# DUF1549 domain-containing protein (Planctomycetota): minibinder rounds

Target, possibly one domain of the full protein: MVTRSHTLGKILALVFAWLTGIHLENPSIGVAAEHPGFSTTTTLEDRLSKGLRARLPSEFEFIKKVVVLVNQGVLPEKMVDKTFFWARRRQQIYPFPYFRTALLLQAQRIGLEL

Starting binder, the first running best: MTLTDEELEELEKLFFETLDEMADRMDALGLTSGDDDDDDDDDDAAARTAALDALMSAAMRRLSERFRRFRARRR

All structures and binding effects here are computed estimates, not measurements, and would need testing at the bench.

## Round 1: M26W, M60V, R71V

Tried M26W, M60V and R71V together; binding to the target drops sharply, per model. The running best stays. On helix 1, Met26 rests against the target's Thr101, while Trp26 moves to Pro97 and Tyr98. On helix 2, Met60 reaches the target's Leu105, Gln108 and Arg109, but Val60 keeps only Arg109. Residue 71 has no steady target contact either way. The shorter valine probably covers less of the surface, though the whole pose also shifts.

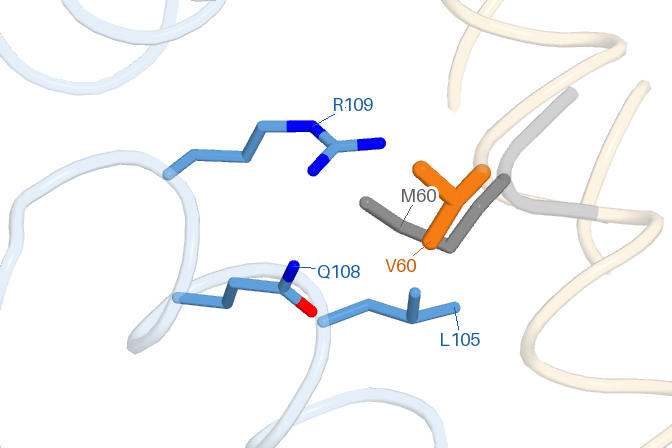
Close-up of M60V, with the old side chain in gray, the new one in orange and the target's Leu105, Gln108 and Arg109 in blue. Only one of the repeated predictions is pictured each time, with dashes for its possible hydrogen bonds; the text follows the consensus of the predictions, so the two can differ.

## Round 2: F16L, L19R, M22G, A59G

The binder with F16L, L19R, M22G and A59G should bind the target far less avidly than the running best, which stays. In the running best, helix 1 sets Phe16 against the target's Lys82 and Trp86, Leu19 against Trp86 and Ala102, and Met22 against Thr101. Ala59, on helix 2, touches Leu105. The model finds no reliable placement for the variant. A likely factor is the loss of nonpolar bulk along helix 1, but the four mutations can't be separated.

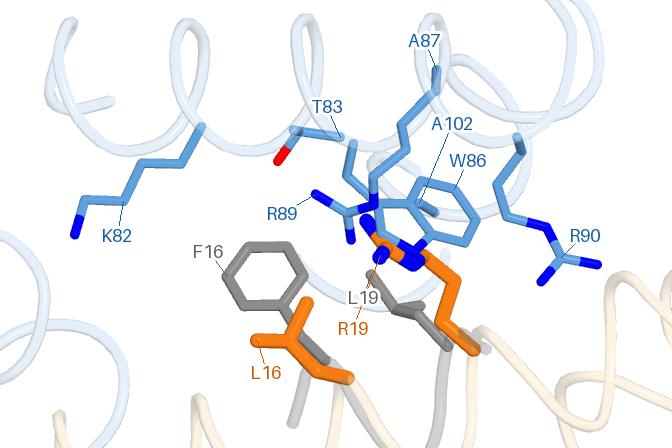
Close-up of L19R and F16L, with the target's Lys82, Thr83, Trp86, Ala87, Arg89, Arg90 and Ala102.

## Round 3: A23E, R71D

Scored the A23E and R71D variant; predicted verdict: strongly detrimental. The running best stays. Ala23 sits on helix 1 against the target's Trp86, Arg90 and Tyr98, whereas Arg71, on helix 2, has no steady target contact. The variant's pose is unreliable, so its new contacts can't be read. Glutamate is much larger than alanine and may not fit where Ala23 lies close to the target.

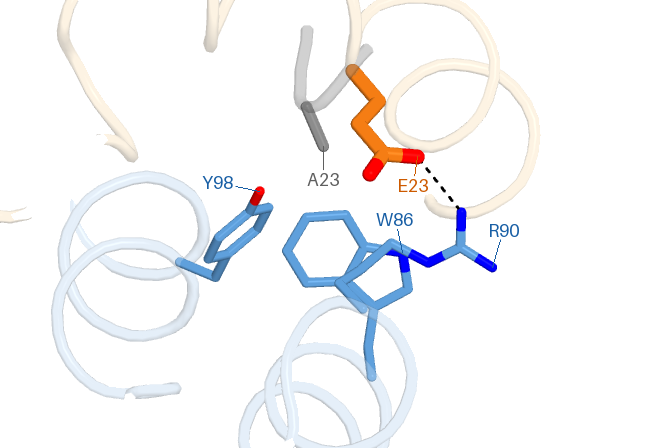
Close-up of A23E, with the target's Trp86, Arg90 and Tyr98.

## Round 4: L11Q, D20E, A23V, F67W

It would seem that L11Q, D20E, A23V and F67W together leave affinity for the target much lower, by prediction. The running best stays. On helix 1, Asp20 hydrogen-bonds to the target's Trp86 and forms a salt bridge with Arg90, beside Ala23 and its contacts. Leu11 has no steady target contact, and Phe67, on helix 2, only grazes the target. No dependable pose emerges. The added bulk at 20 and 23 may crowd this spot, but no single mutation can be blamed.

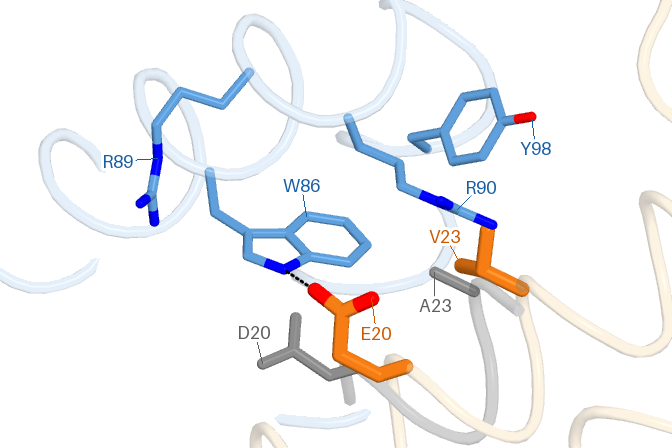
Close-up of A23V and D20E, with the target's Trp86, Arg89, Arg90 and Tyr98.

## Round 5: T32G, D36P, M60L, R71Y

Tried T32G, D36P, M60L and R71Y; binding to the target drops, per model. The running best stays. In the loop, Thr32 contacts and hydrogen-bonds to the target's Tyr98, while Gly32 makes only fleeting contacts. Residue 36 grazes Arg55 before and after. On helix 2, Leu60 keeps the target's Leu105 and Arg109 but gives up Gln108, and residue 71 stays clear of the target. The lost Thr32 side chain may contribute, though the pose shifts too.

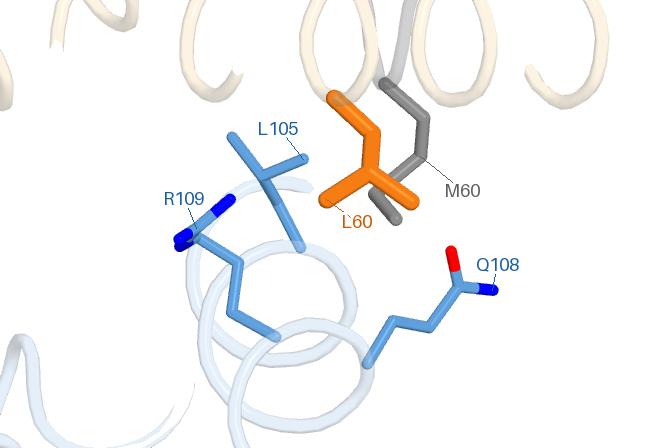
Close-up of M60L, with the target's Leu105, Gln108 and Arg109.

## Round 6: S64D, R71Y

The binder with S64D and R71Y should bind the target more avidly than the running best, and replaces it. On helix 2, Ser64 hydrogen-bonds to the target's Arg109; Asp64 forms a salt bridge with it and also touches the target's Leu8. Tyr71 now rests against the target's Ile11, where Arg71 had no steady contact. A negative charge facing Arg109 is a plausible help, but Tyr71 may share the credit.

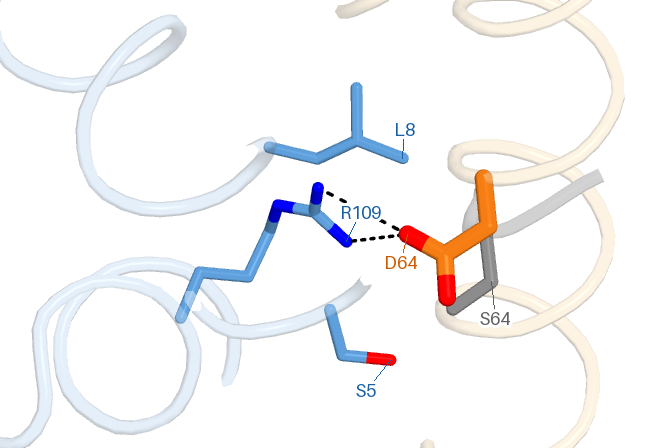
Close-up of S64D, with the target's Ser5, Leu8 and Arg109.

## Round 7: L3I, D27E

Scored the L3I and D27E variant; predicted verdict: inconsequential. The running best stays. Residue 3, in the N-terminal loop, has no steady target contact in either version. On helix 1, Glu27 keeps everything Asp27 has: the salt bridge with the target's Arg90, and the hydrogen bond and contact with Tyr98. The two acids carry the same charge, which probably explains the small effect.

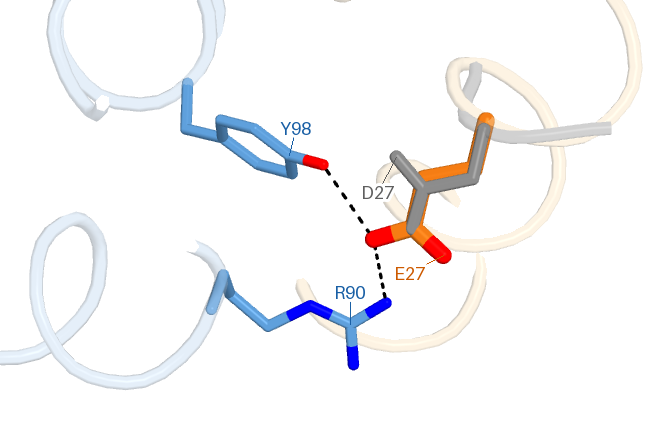
Close-up of D27E, with the target's Arg90 and Tyr98.

## Round 8: L8R, L19Q

It would seem that L8R and L19Q leave affinity for the target much lower, by prediction. The running best stays. Both residues are on helix 1: Leu8 lies against the target's Trp18, and Leu19 against Trp86 and Ala102. The variant has no trustworthy pose. Polar side chains probably suit these nonpolar contacts poorly, but the round doesn't show which mutation matters more.

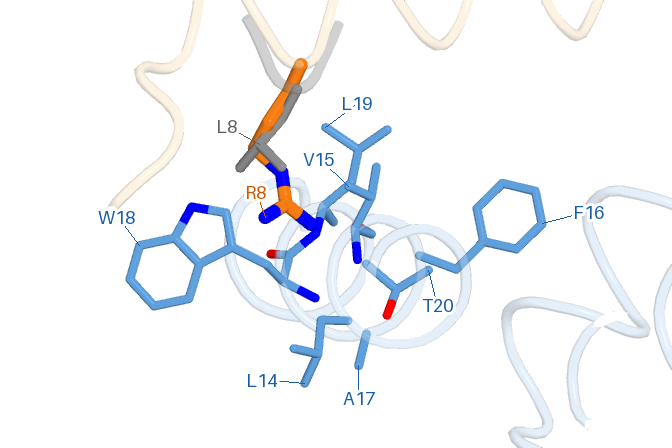
Close-up of L8R, with the target's Leu14, Val15, Phe16, Ala17, Trp18, Leu19 and Thr20.

## Round 9: T2P, L8Y, M56R, F67Y

Tried T2P, L8Y, M56R and F67Y; binding to the target rises, per model, and this variant becomes the running best. On helix 2, Arg56 keeps the target's Leu104 and Leu105 but leaves Thr101. Tyr8 loses Trp18, Tyr67 gives up Leu12 for a light touch on Arg109, and residue 2 stays clear of the target. As the pose shifts, the binder's Met26 gains Tyr98. These contacts don't clearly explain the gain.

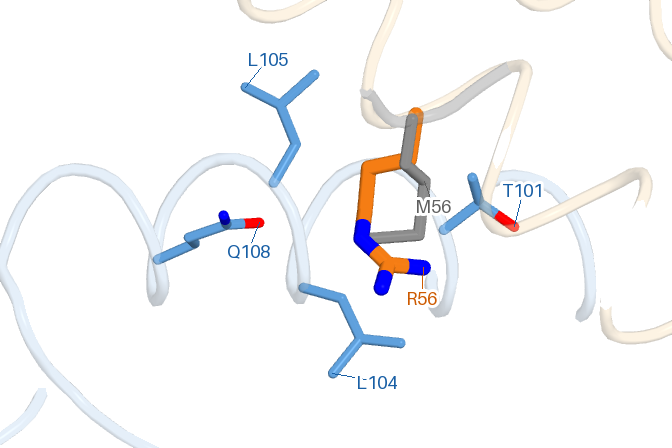
Close-up of M56R, with the target's Thr101, Leu104, Leu105 and Gln108.

## Round 10: Y8R, D24E, G34L, R68A

The binder with Y8R, D24E, G34L and R68A should bind the target about as avidly as the running best, which stays. On helix 1, Arg8 gains only slight contacts, and Glu24 loses Asp24's salt bridge with the target's Arg90. In the loop, Leu34 swaps a backbone hydrogen bond to Arg55 for contact with Arg55 and Tyr94. Residue 68, on helix 2, is idle either way. Gains and losses may simply offset each other.

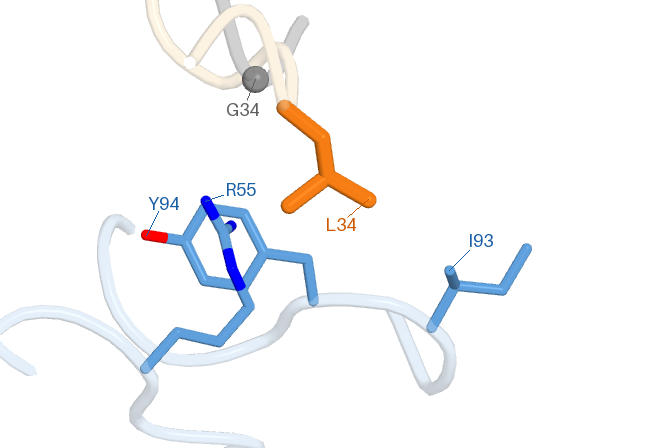
Close-up of G34L, with the target's Arg55, Ile93 and Tyr94.

## Round 11: M26W, D38G, R68V

Scored the M26W, D38G and R68V variant; predicted verdict: detrimental. The running best stays. On helix 1, Met26 touches the target's Pro97, Tyr98 and Thr101; Trp26 keeps the first two and loses Thr101. Residues 38, in the loop, and 68, on helix 2, have no steady target contact before or after. The rigid, bulky tryptophan may fit less well than flexible methionine, though the pose shifts as well.

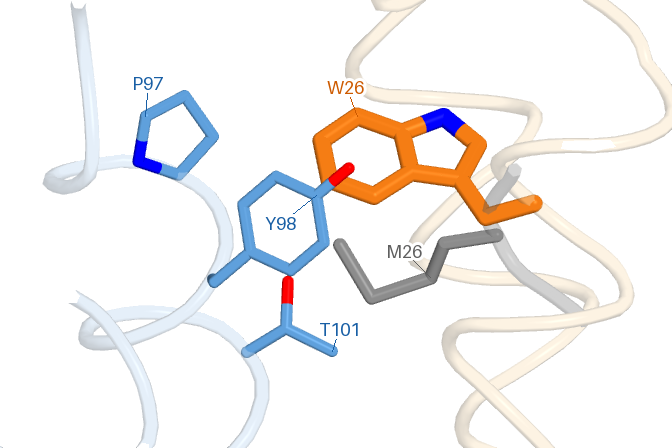
Close-up of M26W, with the target's Pro97, Tyr98 and Thr101.

## Round 12: F16Y, L31I, T32G

It would seem that F16Y, L31I and T32G leave affinity for the target higher, by prediction, and the variant becomes the running best. On helix 1, Tyr16 keeps the target's Trp86 but drops Lys82. In the loop, Ile31 reaches Pro97 and Tyr98, which Leu31 did not steadily touch. Gly32 gives up Thr32's contacts with those two residues and makes a backbone hydrogen bond to Gln91. The new nonpolar contact at 31 may help, but the round doesn't isolate it.

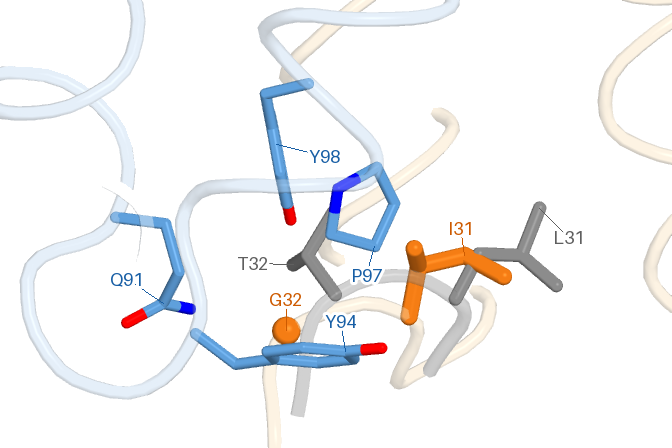
Close-up of T32G and L31I, with the target's Gln91, Tyr94, Pro97 and Tyr98.

## Round 13: D35T, D36P, L52A

Tried D35T, D36P and L52A; binding to the target holds steady, per model. The running best stays. In the loop, Asp35 makes a backbone hydrogen bond to the target's Arg55. Thr35 doesn't, but Pro36 makes one instead. On helix 2, residue 52 touches the target only lightly in either form. One backbone bond replacing another may account for the flat result.

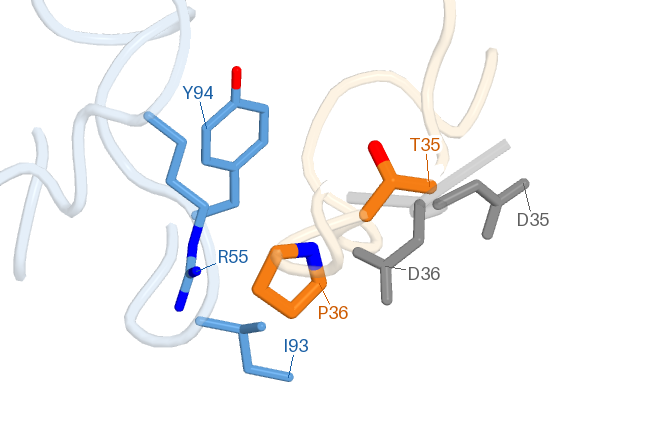
Close-up of D35T and D36P, with the target's Arg55, Ile93 and Tyr94.

## Round 14: L19R, S33M, R56E

The binder with L19R, S33M and R56E should bind the target far less avidly than the running best, which stays. On helix 1, Arg19 leaves the target's Trp86 and Ala102 for Gln108. On helix 2, Glu56 gains a salt bridge with Arg109 and touches Gln106, but loses Arg56's contacts with Leu104, Leu105 and Gln108. Loop residue 33 matters little to the contacts. The pose is a different one, perhaps because a charge at 19 suits its nonpolar surroundings poorly.

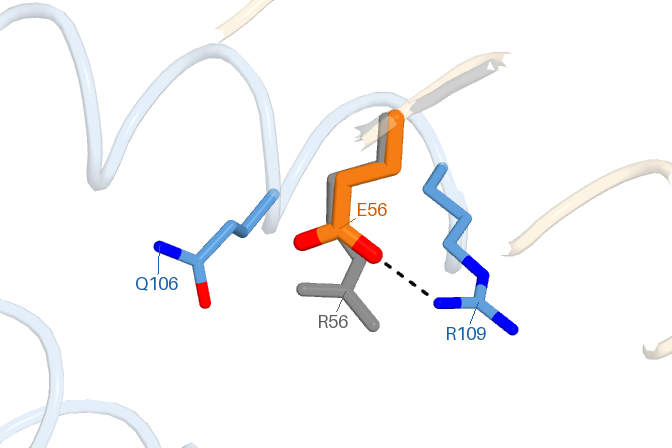
Close-up of R56E, with the target's Gln106 and Arg109.

## Round 15: E12D, I31R, R56V

Scored the E12D, I31R and R56V variant; predicted verdict: strongly detrimental. The running best stays. On helix 1, Asp12 pairs with the target's Arg109 instead of Lys82. In the loop, Arg31 loses Ile31's contacts with Pro97 and Tyr98. On helix 2, Val56 touches Thr101 but not Leu104, Leu105 or Gln108. Val56 is probably too short to replace Arg56's reach, though the pose shifts and all three mutations could contribute.

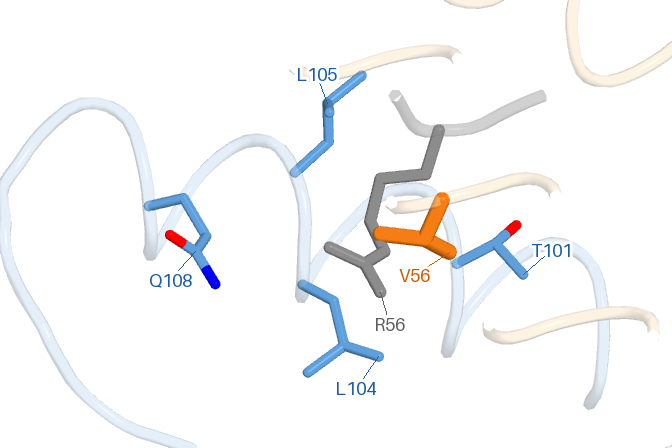
Close-up of R56V, with the target's Thr101, Leu104, Leu105 and Gln108.

## Round 16: D5K, E12F, F15M, D64S

It would seem that D5K, E12F, F15M and D64S leave affinity for the target about where it was, by prediction. The running best stays. On helix 1, Phe12 loses Glu12's salt bridge with the target's Lys82, Met15 keeps Phe15's contact with Gln106, and residue 5 is idle throughout. On helix 2, Ser64 still hydrogen-bonds to Arg109. The salt bridges at 12 and 64 are probably not decisive here.

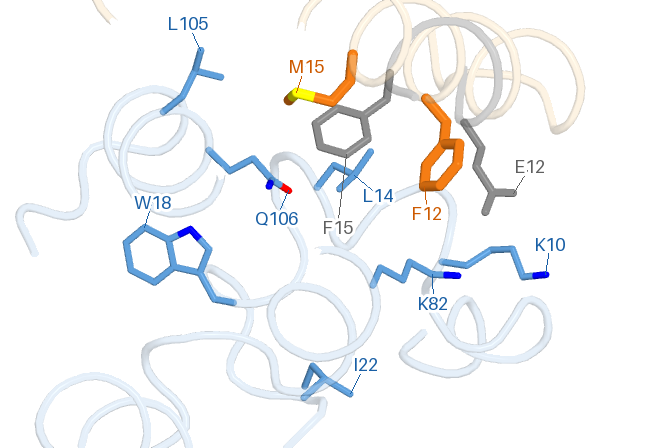
Close-up of E12F and F15M, with the target's Lys10, Leu14, Trp18, Ile22, Lys82, Leu105 and Gln106.

## Round 17: A23V, A59H

Tried A23V and A59H; binding to the target drops sharply, per model. The running best stays. Ala23, on helix 1, lies against the target's Trp86, Arg90 and Tyr98, while Ala59, on helix 2, only brushes Leu105. No reliable pose comes out for the variant. Both new side chains are larger, so crowding is a reasonable guess, at either position or both.

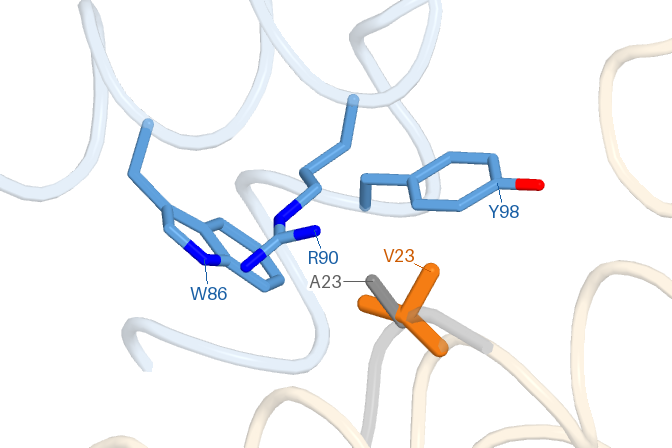
Close-up of A23V, with the target's Trp86, Arg90 and Tyr98.

## Round 18: M22L, L52S, R56L, D64M

The binder with M22L, L52S, R56L and D64M should bind the target about as avidly as the running best, which stays. On helix 1, Leu22 keeps the target's Thr101 but loses Ala102. On helix 2, Leu56 holds Leu104 and Leu105 and adds Thr101, while Met64 loses the salt bridge with Arg109. Ser52 still makes only light contact. Phe15 gains Leu105 and Arg109, which may offset the losses.

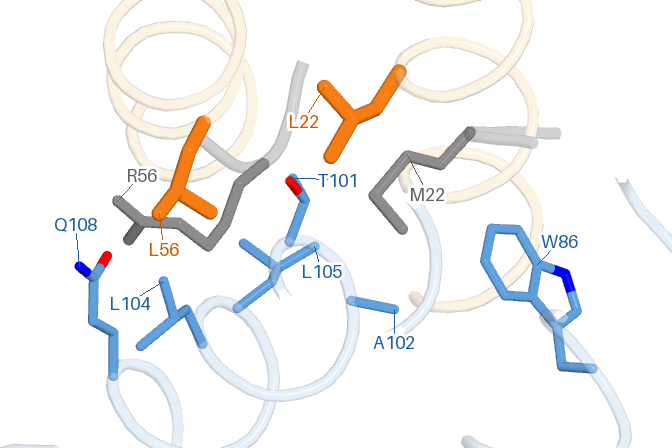
Close-up of R56L and M22L, with the target's Trp86, Thr101, Ala102, Leu104, Leu105 and Gln108.

## Overall best

The best design is the one from round 12, predicted to bind far better than the starting binder.

Final binder: MPLTDEEYEELEKLFYETLDEMADRMDALGIGSGDDDDDDDDDDAAARTAALDALRSAAMRRLDERYRRFYARRR

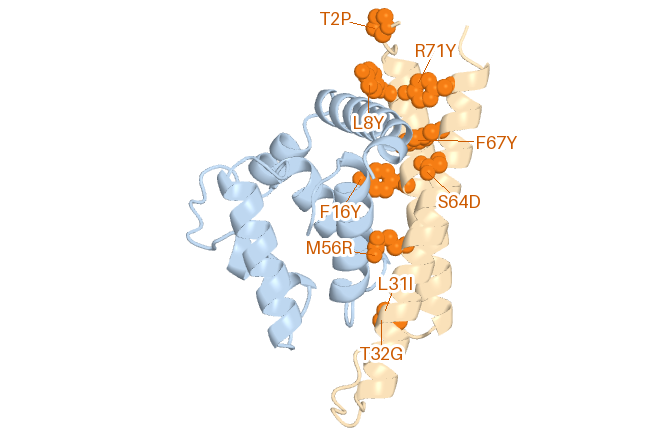
The whole final complex, with the target in pale blue, the binder in pale orange and the side chains that differ from the start as orange spheres.

## What this target wants from a binder

The predictions favor a helix 1 with a nonpolar face and an acidic edge. Leucine at 19 meets the target's Trp86 and Ala102; every round with arginine or glutamine there fares far worse, always alongside other mutations. Position 23 seems to need small alanine, since glutamate and valine both appear only in sharply worse rounds. Position 16 looks best aromatic, against Trp86. Methionine at 26 is the safer choice, as both rounds with tryptophan lose ground.

The target's Arg90 favors acids at 24 and 27. Glutamate serves as well as aspartate at 27, while at 24 it weakens the contact without a clear cost. Acids at 12 and 64 can pair with Lys82 and Arg109, but seem optional.

On helix 2, position 56 wants a side chain that reaches Leu104 and Leu105: arginine and leucine both serve, while valine and glutamate appear in far worse rounds. Methionine at 60 is favored over valine or leucine, with company in each case. In the loop, isoleucine at 31 suits Pro97 and Tyr98, and arginine there loses both. Glycine at 32 appears in one worse round and one better, so its value remains open.

Above all, avoid polar side chains at 19 and added bulk at 23.